# Shaping a minibinder against ComK

The starting design is a 64-residue minibinder that sets a helix and part of its sheet around a loop of the competence protein ComK from Ectobacillus. All structures and binding outcomes here are computed predictions, and none has been tested by experiment.

The target sequence, possibly one domain of the protein: MKLTEYQICEYTIAFLPYAHPLYQTKILDTRGVFYSERTCKQLLDDACIRTGASYQGKREAIKRLLHIQRNLPIPLCWKRNICPIPSTSPNKWDCIWYCYAHVREVQAHGKKTLLRFTNGEELLLDCSPYYTKQQLQRAARILTHFQLCST

The starting binder: SLLQKLKRRFKKMGYTVESAEHKQEGDKIILFITFKRKDGTKLIFVIEWKDQKPKVLSVEEKEN

This is the structural model for those sequences.
């Protein structure tokens, strides 16, 4: 049986660059760990296109609607709270994407952030806990905006 | 080439090639590539190359 390429979905916990000769992205998913030869941006853009707009199109819409300028969380489905959040600039090689709905805890680890997910997985983010909490609040604000518009 | 593609990709991550060696094993080539970053992190790949298809035999990351 031939499997299709990985697609970001409600089970996606996080996806991040992977230092491997063939795989470019490591994916944490509630069903296990997956690997993709596509980059994080490619996976995200594919997911955006399936919801009706490119990644850049979604970015521009969020900027104009909510006046959020940089490192935007990207809503993929407000009904299922699917919203990847970048840990830093999406153009940086070390940008980790974590999904809003799966975050259980933000814990300080020195000046960095230990992010704990509902399935028990953890990621160390090279950014402050304050910034991480701010990004989670931005994702919640984006999701709430579209949820209220749809009711 | 595979080595040149890896050089370009990993350069963006701050890695440079420390060593790159190969040996012929019958109809395939075994590549031994070490990348090093300024912080001392090393990536060590062993890759089998046959008929333009790579097979990753090992991946090791060392910090120092």
């Amino acid at each position: 049986m031939k499997l299709t390429e990985y697609q970001i979905c409600e089970y996606t916990i996080a996806f991040l660059p992977y230092a491997h000769p063939l795989y470019q992205t490591k994916i944490l998913d509630t069903r296990g760990v997956f690997y993709s030869e596509r980059t994080c941006k490619q996976l995200l853009d594919d997911a955006c296109i399936r919801t009706g707009a490119s990644y850049q199109g979604k970015r521009e819409a969020i900027k104009r609607l909510l006046h959020i300028q940089r490192n935007l969380p990207i809503p993929l489905c407000w009904k299922r709270n699917i919203c990847p959040i970048p840990s830093t600039s999406p153009n940086k090689w070390d940008c980790i994407w974590y999904c809003y709905a799966h975050v259980r805890e933000v814990q300080a680890h020195g000046k960095k952030t230990l992010l704990r997910f509902t399935n028990g997985e953890e990621l160390l983010l090279d950014c402050s806990p304050y910034y991480t909490k701010q990004q989670l609040q931005r994702a919640a604000r984006i999701l709430t905006h579209f949820q209220l518009c749809s009711t | 080439s595979l080595l040149q593609k890896l050089k370009r990709r990993f350069k963006k991550m701050g890695y440079t090639v420390e060593s790159a060696e190969h040996k012929q094993e019958g109809d395939k080539i075994i590549l031994f590539i070490t990348f090093k970053r300024k912080d001392g992190t090393k990536l060590i790949f062993v890759i089998e190359w046959k008929d333009q298809k790579p097979k990753v035999l090992s991946v090791e990351e060392k910090e120092n």

The target's P21 is central, surrounded by binder L6 from helix 1, F45 and I47 from strand 3, and V56 and V59 from strand 4. On the helix, R9 hydrogen-bonds to the target backbone at Y18, H20 and Y23, F10 rests against target A19 and H20, and M13 reaches W93 on a separate target loop.

## The sheet and the loop after helix 1

The first design is F10M + F45I, replacing the rings that touch target A19 and H20 (F10) and target P21 (F45). Predicted affinity is far lower, and the starting sequence remains the working design. The variant has no reliable placement on ComK. Removing two aromatic rings may loosen the surface that holds the loop, though neither replacement can be blamed alone.

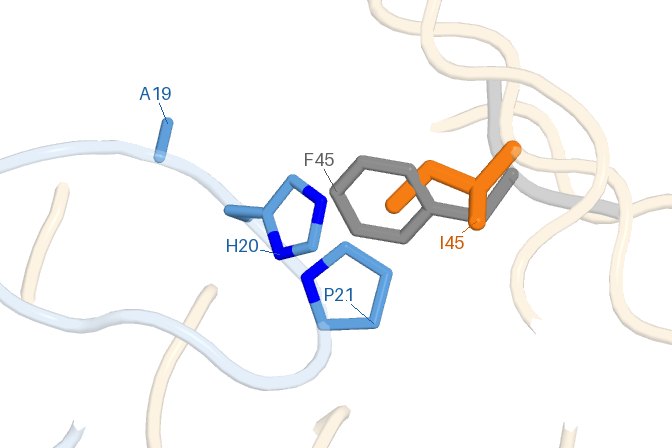
F45I beside target A19, H20 and P21, with the old side chain in gray, the new one in orange and target residues in blue. Dashes in these pictures mark polar contacts in a single prediction; a bond that most other predictions lack is treated as absent in the text.

G14E + V17L changes a binder loop position and a strand 1 position, neither in steady contact with the target. The modelled interaction gets stronger, and both replacements are carried forward. E14 now lies against target W93, while L17 stays out of contact. Binder R37 also meets W93, M13 reaches target A19, and V59 reaches target H20. Supplying a side chain where glycine had none plausibly helps enclose the tryptophan, although L17 could contribute through the fold.

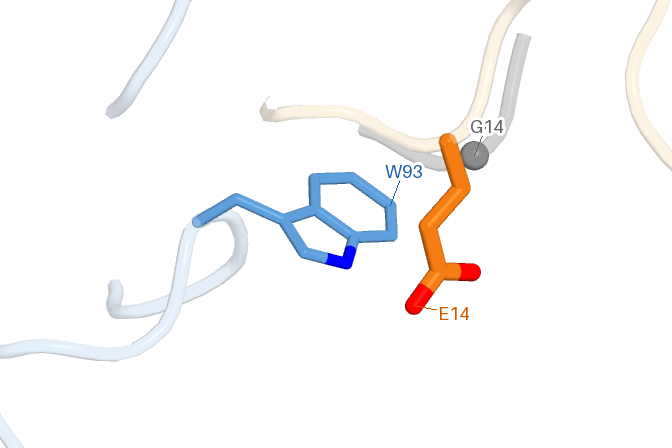
G14E next to the target's W93.

Next comes Y15F + F45N. Binder Y15 has no consistent target partner, and F45 touches target P21. The predicted effect is positive, making this the working design. N45 keeps the proline contact and F15 grazes target A19. Binder F10 gains target P21 and M13 gains target P17 and Y18, while V56 loses target L22. A smaller residue at 45 may let the loop settle closer to the helix, but the two replacements are not tested separately.

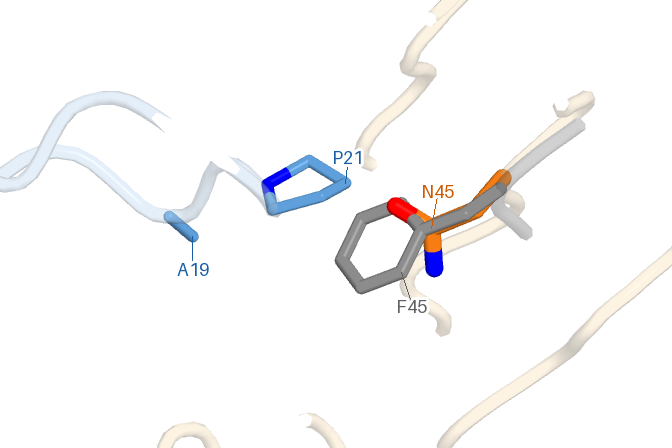
F45N with target A19 and P21.

## Helix 1 and the target's W93

In R9E + E14D, the outgoing arginine hydrogen-bonds to the target backbone, now at H20, P21 and L22, and leans on target Q24. E14 both touches and hydrogen-bonds to target W93. The pair is predicted to weaken binding greatly and is dropped. No dependable bound arrangement emerges. Glutamate cannot donate hydrogen bonds to backbone carbonyls as arginine does, and aspartate may be too short to reach the tryptophan.

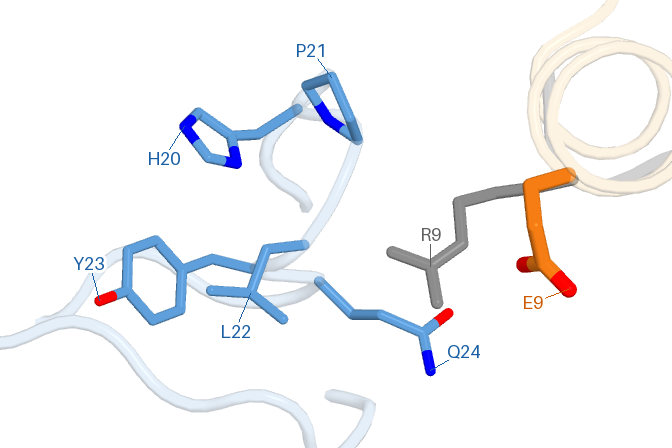
R9E overlaid on the earlier pose, with target residues H20 through Q24.

F10R + E14D pairs the same shortening beside target W93 with replacement of the ring covering target A19, H20 and P21. The modelled interaction gets much weaker, so the working design stands. The binder's position becomes uncertain. Burying a charge where phenylalanine sat is probably costly, and D14 may add to the loss.

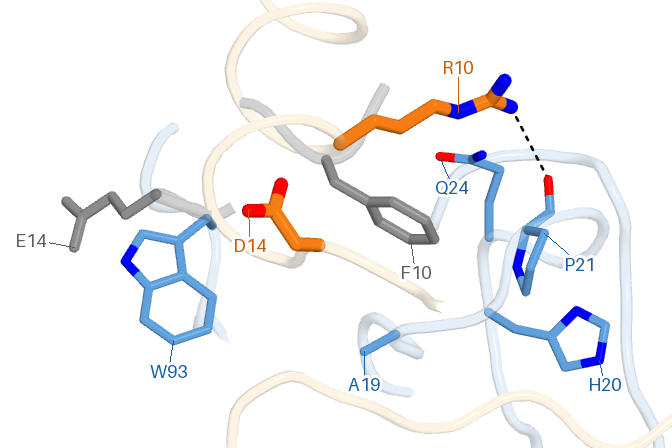
F10R + E14D among target A19, H20, P21, Q24 and W93.

R9E + E14G again replaces the arginine that holds the target backbone, and returns the partner of target W93 to glycine. Predicted affinity falls steeply, and neither change is kept. There is no trustworthy complex to inspect. Since the starting design forms an interface with G14, the charge reversal at 9 is the likelier cause, though that is an inference.

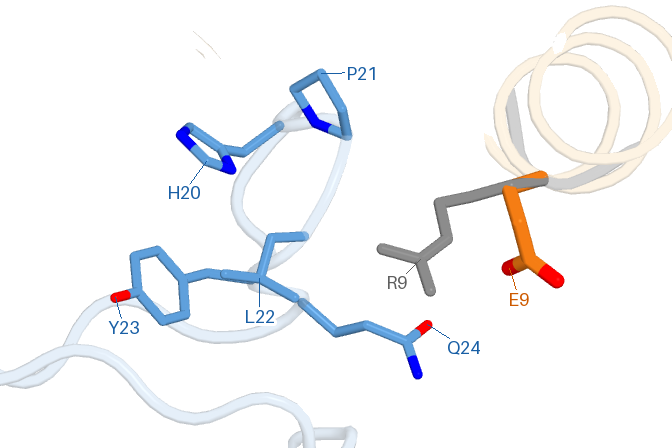
R9E superimposed on the earlier pose near target H20, P21, L22, Y23 and Q24.

M13I + E14K alters two neighbours: M13 spans target P17, Y18, A19 and W93, and E14 bonds to that same tryptophan. The predicted effect is strongly negative, and the design is set aside. It cannot be placed with confidence. Branched isoleucine may lack the reach to bridge both parts of the site, and charged lysine cannot accept a hydrogen bond from the indole NH.

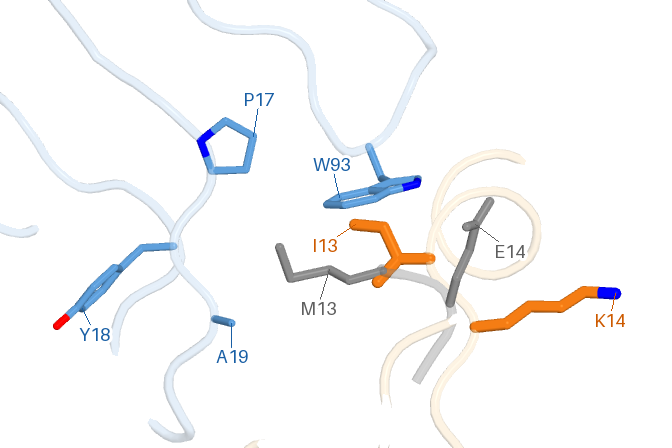
M13I + E14K laid over the earlier pose, with target P17, Y18, A19 and W93.

## The pocket around the target's H20 and P21

R9Q + V59F changes the backbone-binding arginine and a strand 4 valine that touches target H20 and P21. Binding is predicted to be far weaker, leaving the working design in place. Q9 bonds to the target backbone only at H20. F59 spreads across target Y18 through P21, while binder N45 loses the proline. The wider contact of the ring apparently does not make up for lost hydrogen bonds, or the ring itself may displace the loop.

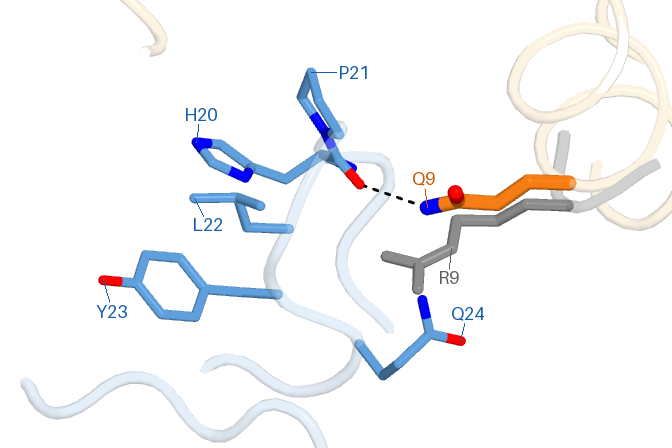
R9Q facing target residues H20 through Q24.

With K12Y + N45A, the residues replaced are a helix lysine that brushes target W93 and the asparagine against target P21. Predicted affinity is much lower, and both changes are discarded. No clear binding mode appears. Alanine might leave a gap beside the proline, or tyrosine might crowd the tryptophan.

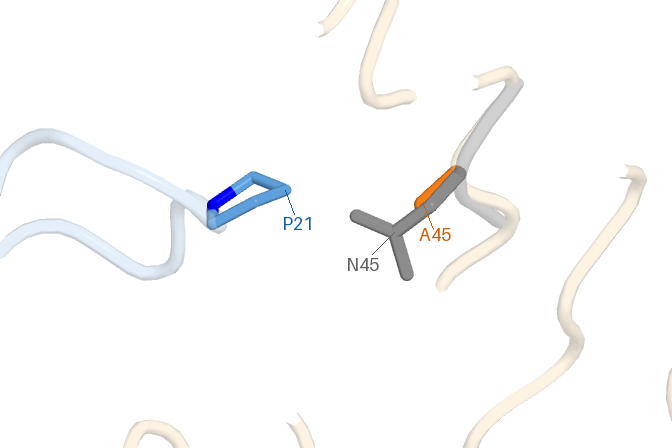
N45A placed on the earlier pose beside target P21.

R9Y + K12A + F15V replaces the arginine on the target backbone along with two light contacts, K12 to target W93 and F15 to target A19. The modelled interaction weakens sharply, and nothing is carried forward. The docking is unresolved. Tyrosine probably cannot reproduce arginine's spread of hydrogen bonds, and the smaller residues at 12 and 15 may also matter.

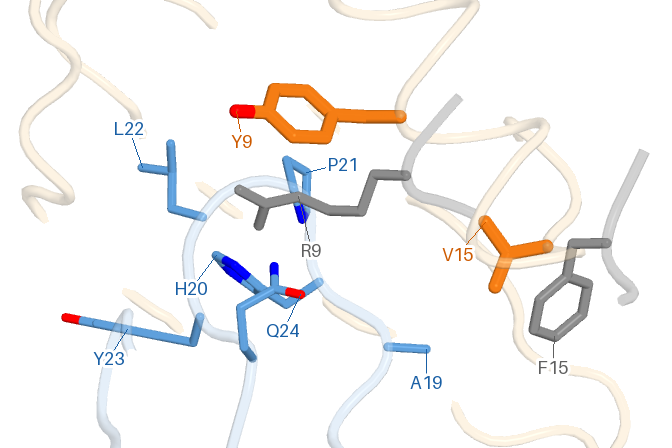
R9Y + F15V with target residues A19 through Q24.

The design K12W + V56H changes the lysine at the fringe of target W93 and the valine against target H20 and P21. Its predicted effect is heavily negative, so it is not adopted. Its contacts cannot be read reliably. A larger, polar histidine may fit poorly beside the proline, and the bulk of W12 is another possible cause.

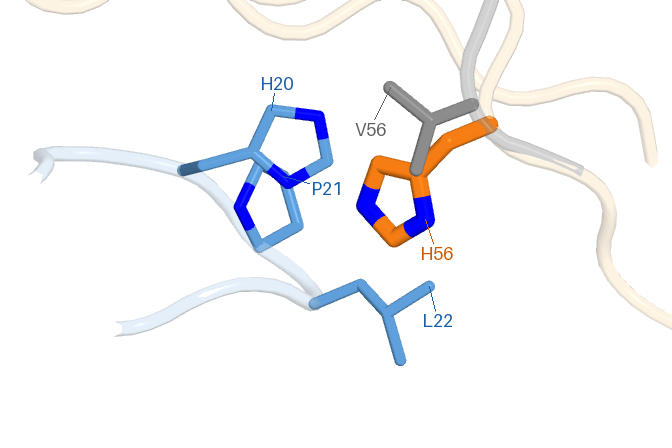
V56H overlaid on the earlier pose, near target H20, P21 and L22.

L6P + R37V involves the helix leucine touching target P21 and the strand 2 arginine lying against target W93. Together they are predicted to weaken binding severely, and the working design is unchanged. No convincing complex forms. Proline lacks the backbone NH that a helix uses and may distort helix 1, while valine is probably too short to reach the tryptophan.

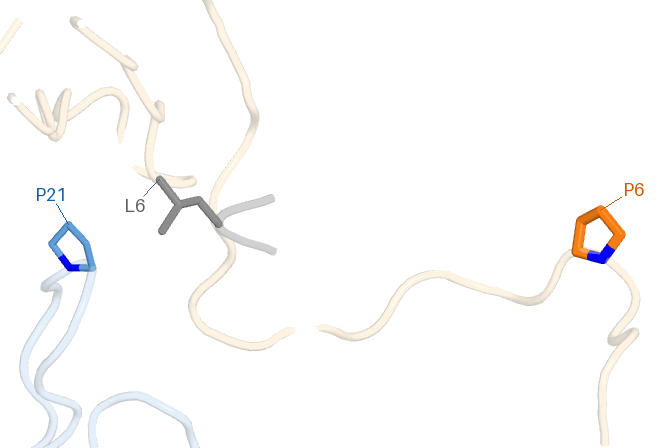
L6P superimposed on the earlier pose, with target P21.

In R9L + I47V, the old residues are the arginine bonded to the target loop and an isoleucine bordering target P21. Predicted affinity drops a long way, and the pair is rejected. The binder finds no well-defined position. Leucine's side chain makes no hydrogen bonds, which likely matters here, and valine may leave the proline less snugly enclosed.

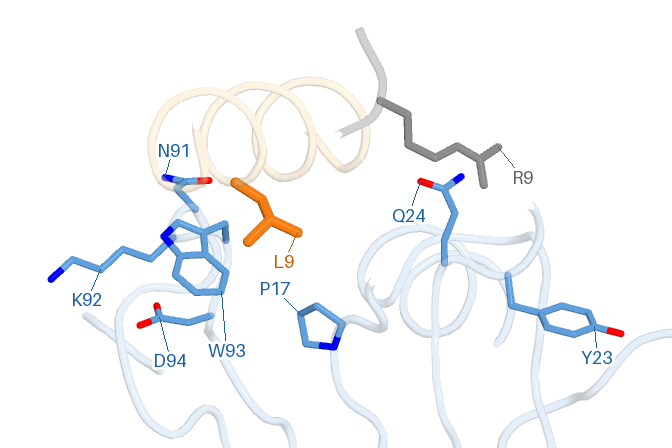
R9L on the earlier pose, with target residues including P17, Y23, Q24 and W93.

L43V + V59S shrinks two sheet residues, L43 against target A19 and V59 against target H20 and P21. The modelled interaction becomes far weaker, so neither is retained. The bound geometry is uncertain, but shortening both side chains plausibly withdraws support from the target loop.

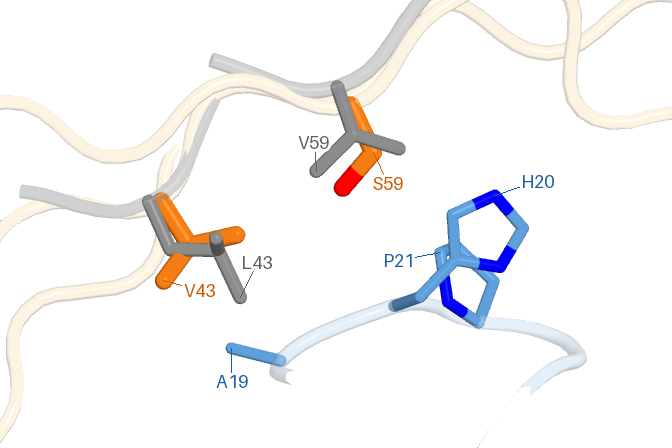
L43V + V59S alongside target A19, H20 and P21.

## Strand 4

V59N + E63P changes the same valine at target H20 and P21, plus a residue near the binder's C terminus with no steady target contact. Predicted affinity is higher, and both enter the working design. N59 keeps the valine's contacts and adds a hydrogen bond to the backbone of target A19. Binder R9 gains a hydrogen bond to target Q24, and V56 regains target L22. The amide seems long enough to both touch the loop and bond to it, which serine may not be, although a contribution from P63 cannot be excluded.

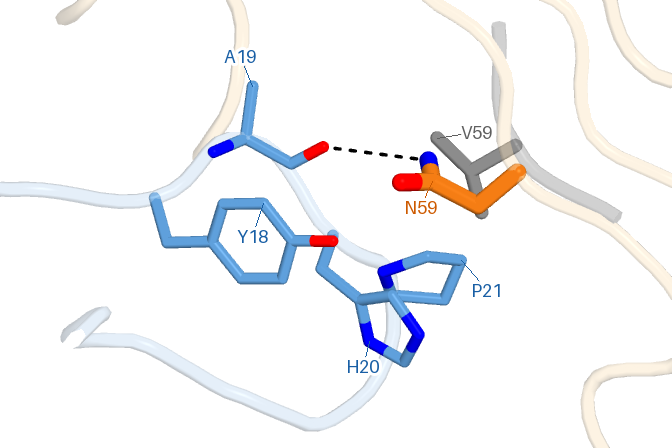
V59N with target Y18, A19, H20 and P21.

Q4N + E21D + P54I sits mostly outside the interface: binder Q4 and E21 have no regular target partners, and P54 only skims target L22. The trio is predicted to strengthen binding and is carried forward. None of the new residues makes steady contact with ComK, so the contacts do not explain the gain.

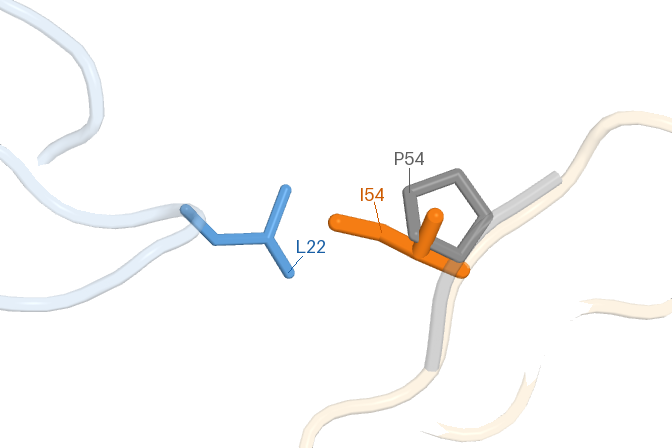
P54I and the target's L22.

## The helix face and strand 2

R9K + F10W swaps two helix residues for chemical relatives. In the working design, R9 bonds to the target backbone at Y18, H20 and Y23, and F10 covers target A19 through P21. The predicted effect is strongly negative, and the pair is dropped. No reliable placement results. Lysine keeps the charge but lacks arginine's broad array of hydrogen-bond donors, and tryptophan may overfill the space.

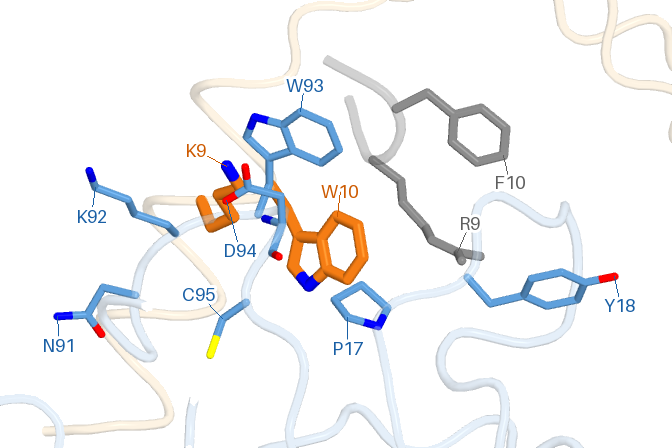
R9K + F10W laid over the earlier pose, with target residues including P17, Y18 and W93.

R9K + K12E + R37M replaces that backbone-binding arginine and two neighbours of target W93, the glancing K12 and the closer R37. Modelled binding is much weaker, and the working design stays. The complex is too uncertain to assign contacts. A second loss involving K9 suggests that charge alone is insufficient there, though the changes around the tryptophan could also be responsible.

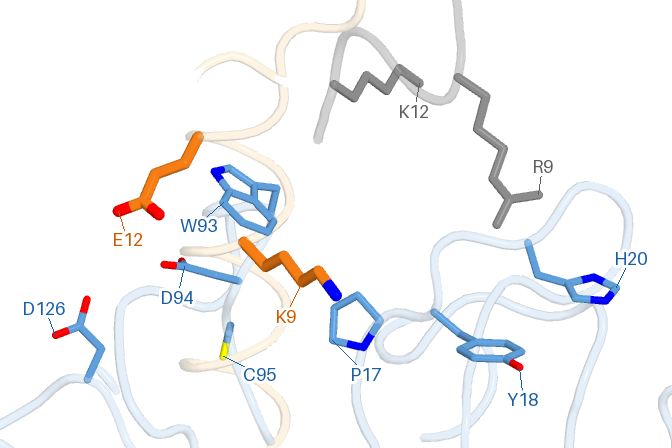
R9K + K12E on the earlier pose, with target residues including Y18, H20, W93 and D94.

E14H + R37K changes the glutamate that hydrogen-bonds to target W93 and the arginine resting against it. Predicted affinity is far lower, and neither replacement is kept. H14 and K37 both lack steady target contact, while binder K12 now lies against the tryptophan. That contact seemingly cannot substitute for the hydrogen bond and packing of the original pair.

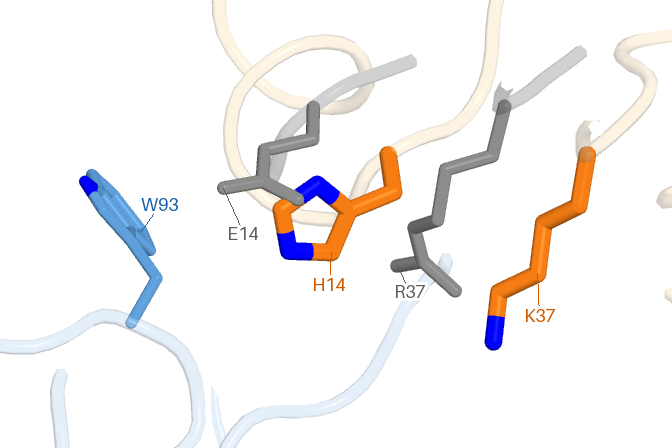
E14H + R37K around the target's W93.

## The whole interface

The best design overall is the one produced by Q4N + E21D + P54I, which also carries G14E + V17L, Y15F + F45N and V59N + E63P. Its interface is modelled with confidence, and its predicted binding is far stronger than that of the start.

Its sequence: SLLNKLKRRFKKMEFTLESADHKQEGDKIILFITFKRKDGTKLINVIEWKDQKIKVLSNEEKPN

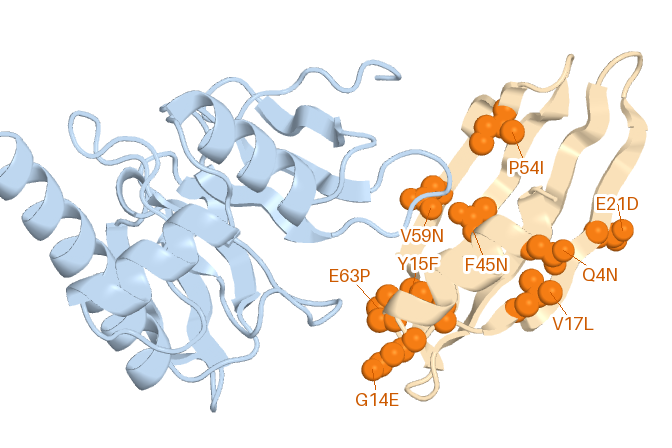
The final complex, with the target in pale blue, the binder in pale orange and side chains that differ from the start as orange spheres.

The predictions favor a binder that surrounds target A19, H20 and P21 with mostly nonpolar side chains: L6 and F10 from the helix, and L43, I47 and V56 from the sheet, with a compact asparagine at 45. They also favor hydrogen bonds to that loop's backbone, from arginine at 9 and asparagine at 59. At target W93, the preferred set is a flexible methionine at 13 that bridges to the main loop, a glutamate at 14 to accept a hydrogen bond, and an arginine at 37 against the ring.

Because the replacements come in groups, each single-position preference is an inference. The most consistent warning is against replacing R9, since every design that does so has much lower predicted affinity, even with lysine. The predictions also disfavor designs that put proline in helix 1, replace F10, trim the aliphatic side chains lining the pocket, put histidine at 56, or exchange the partners of target W93.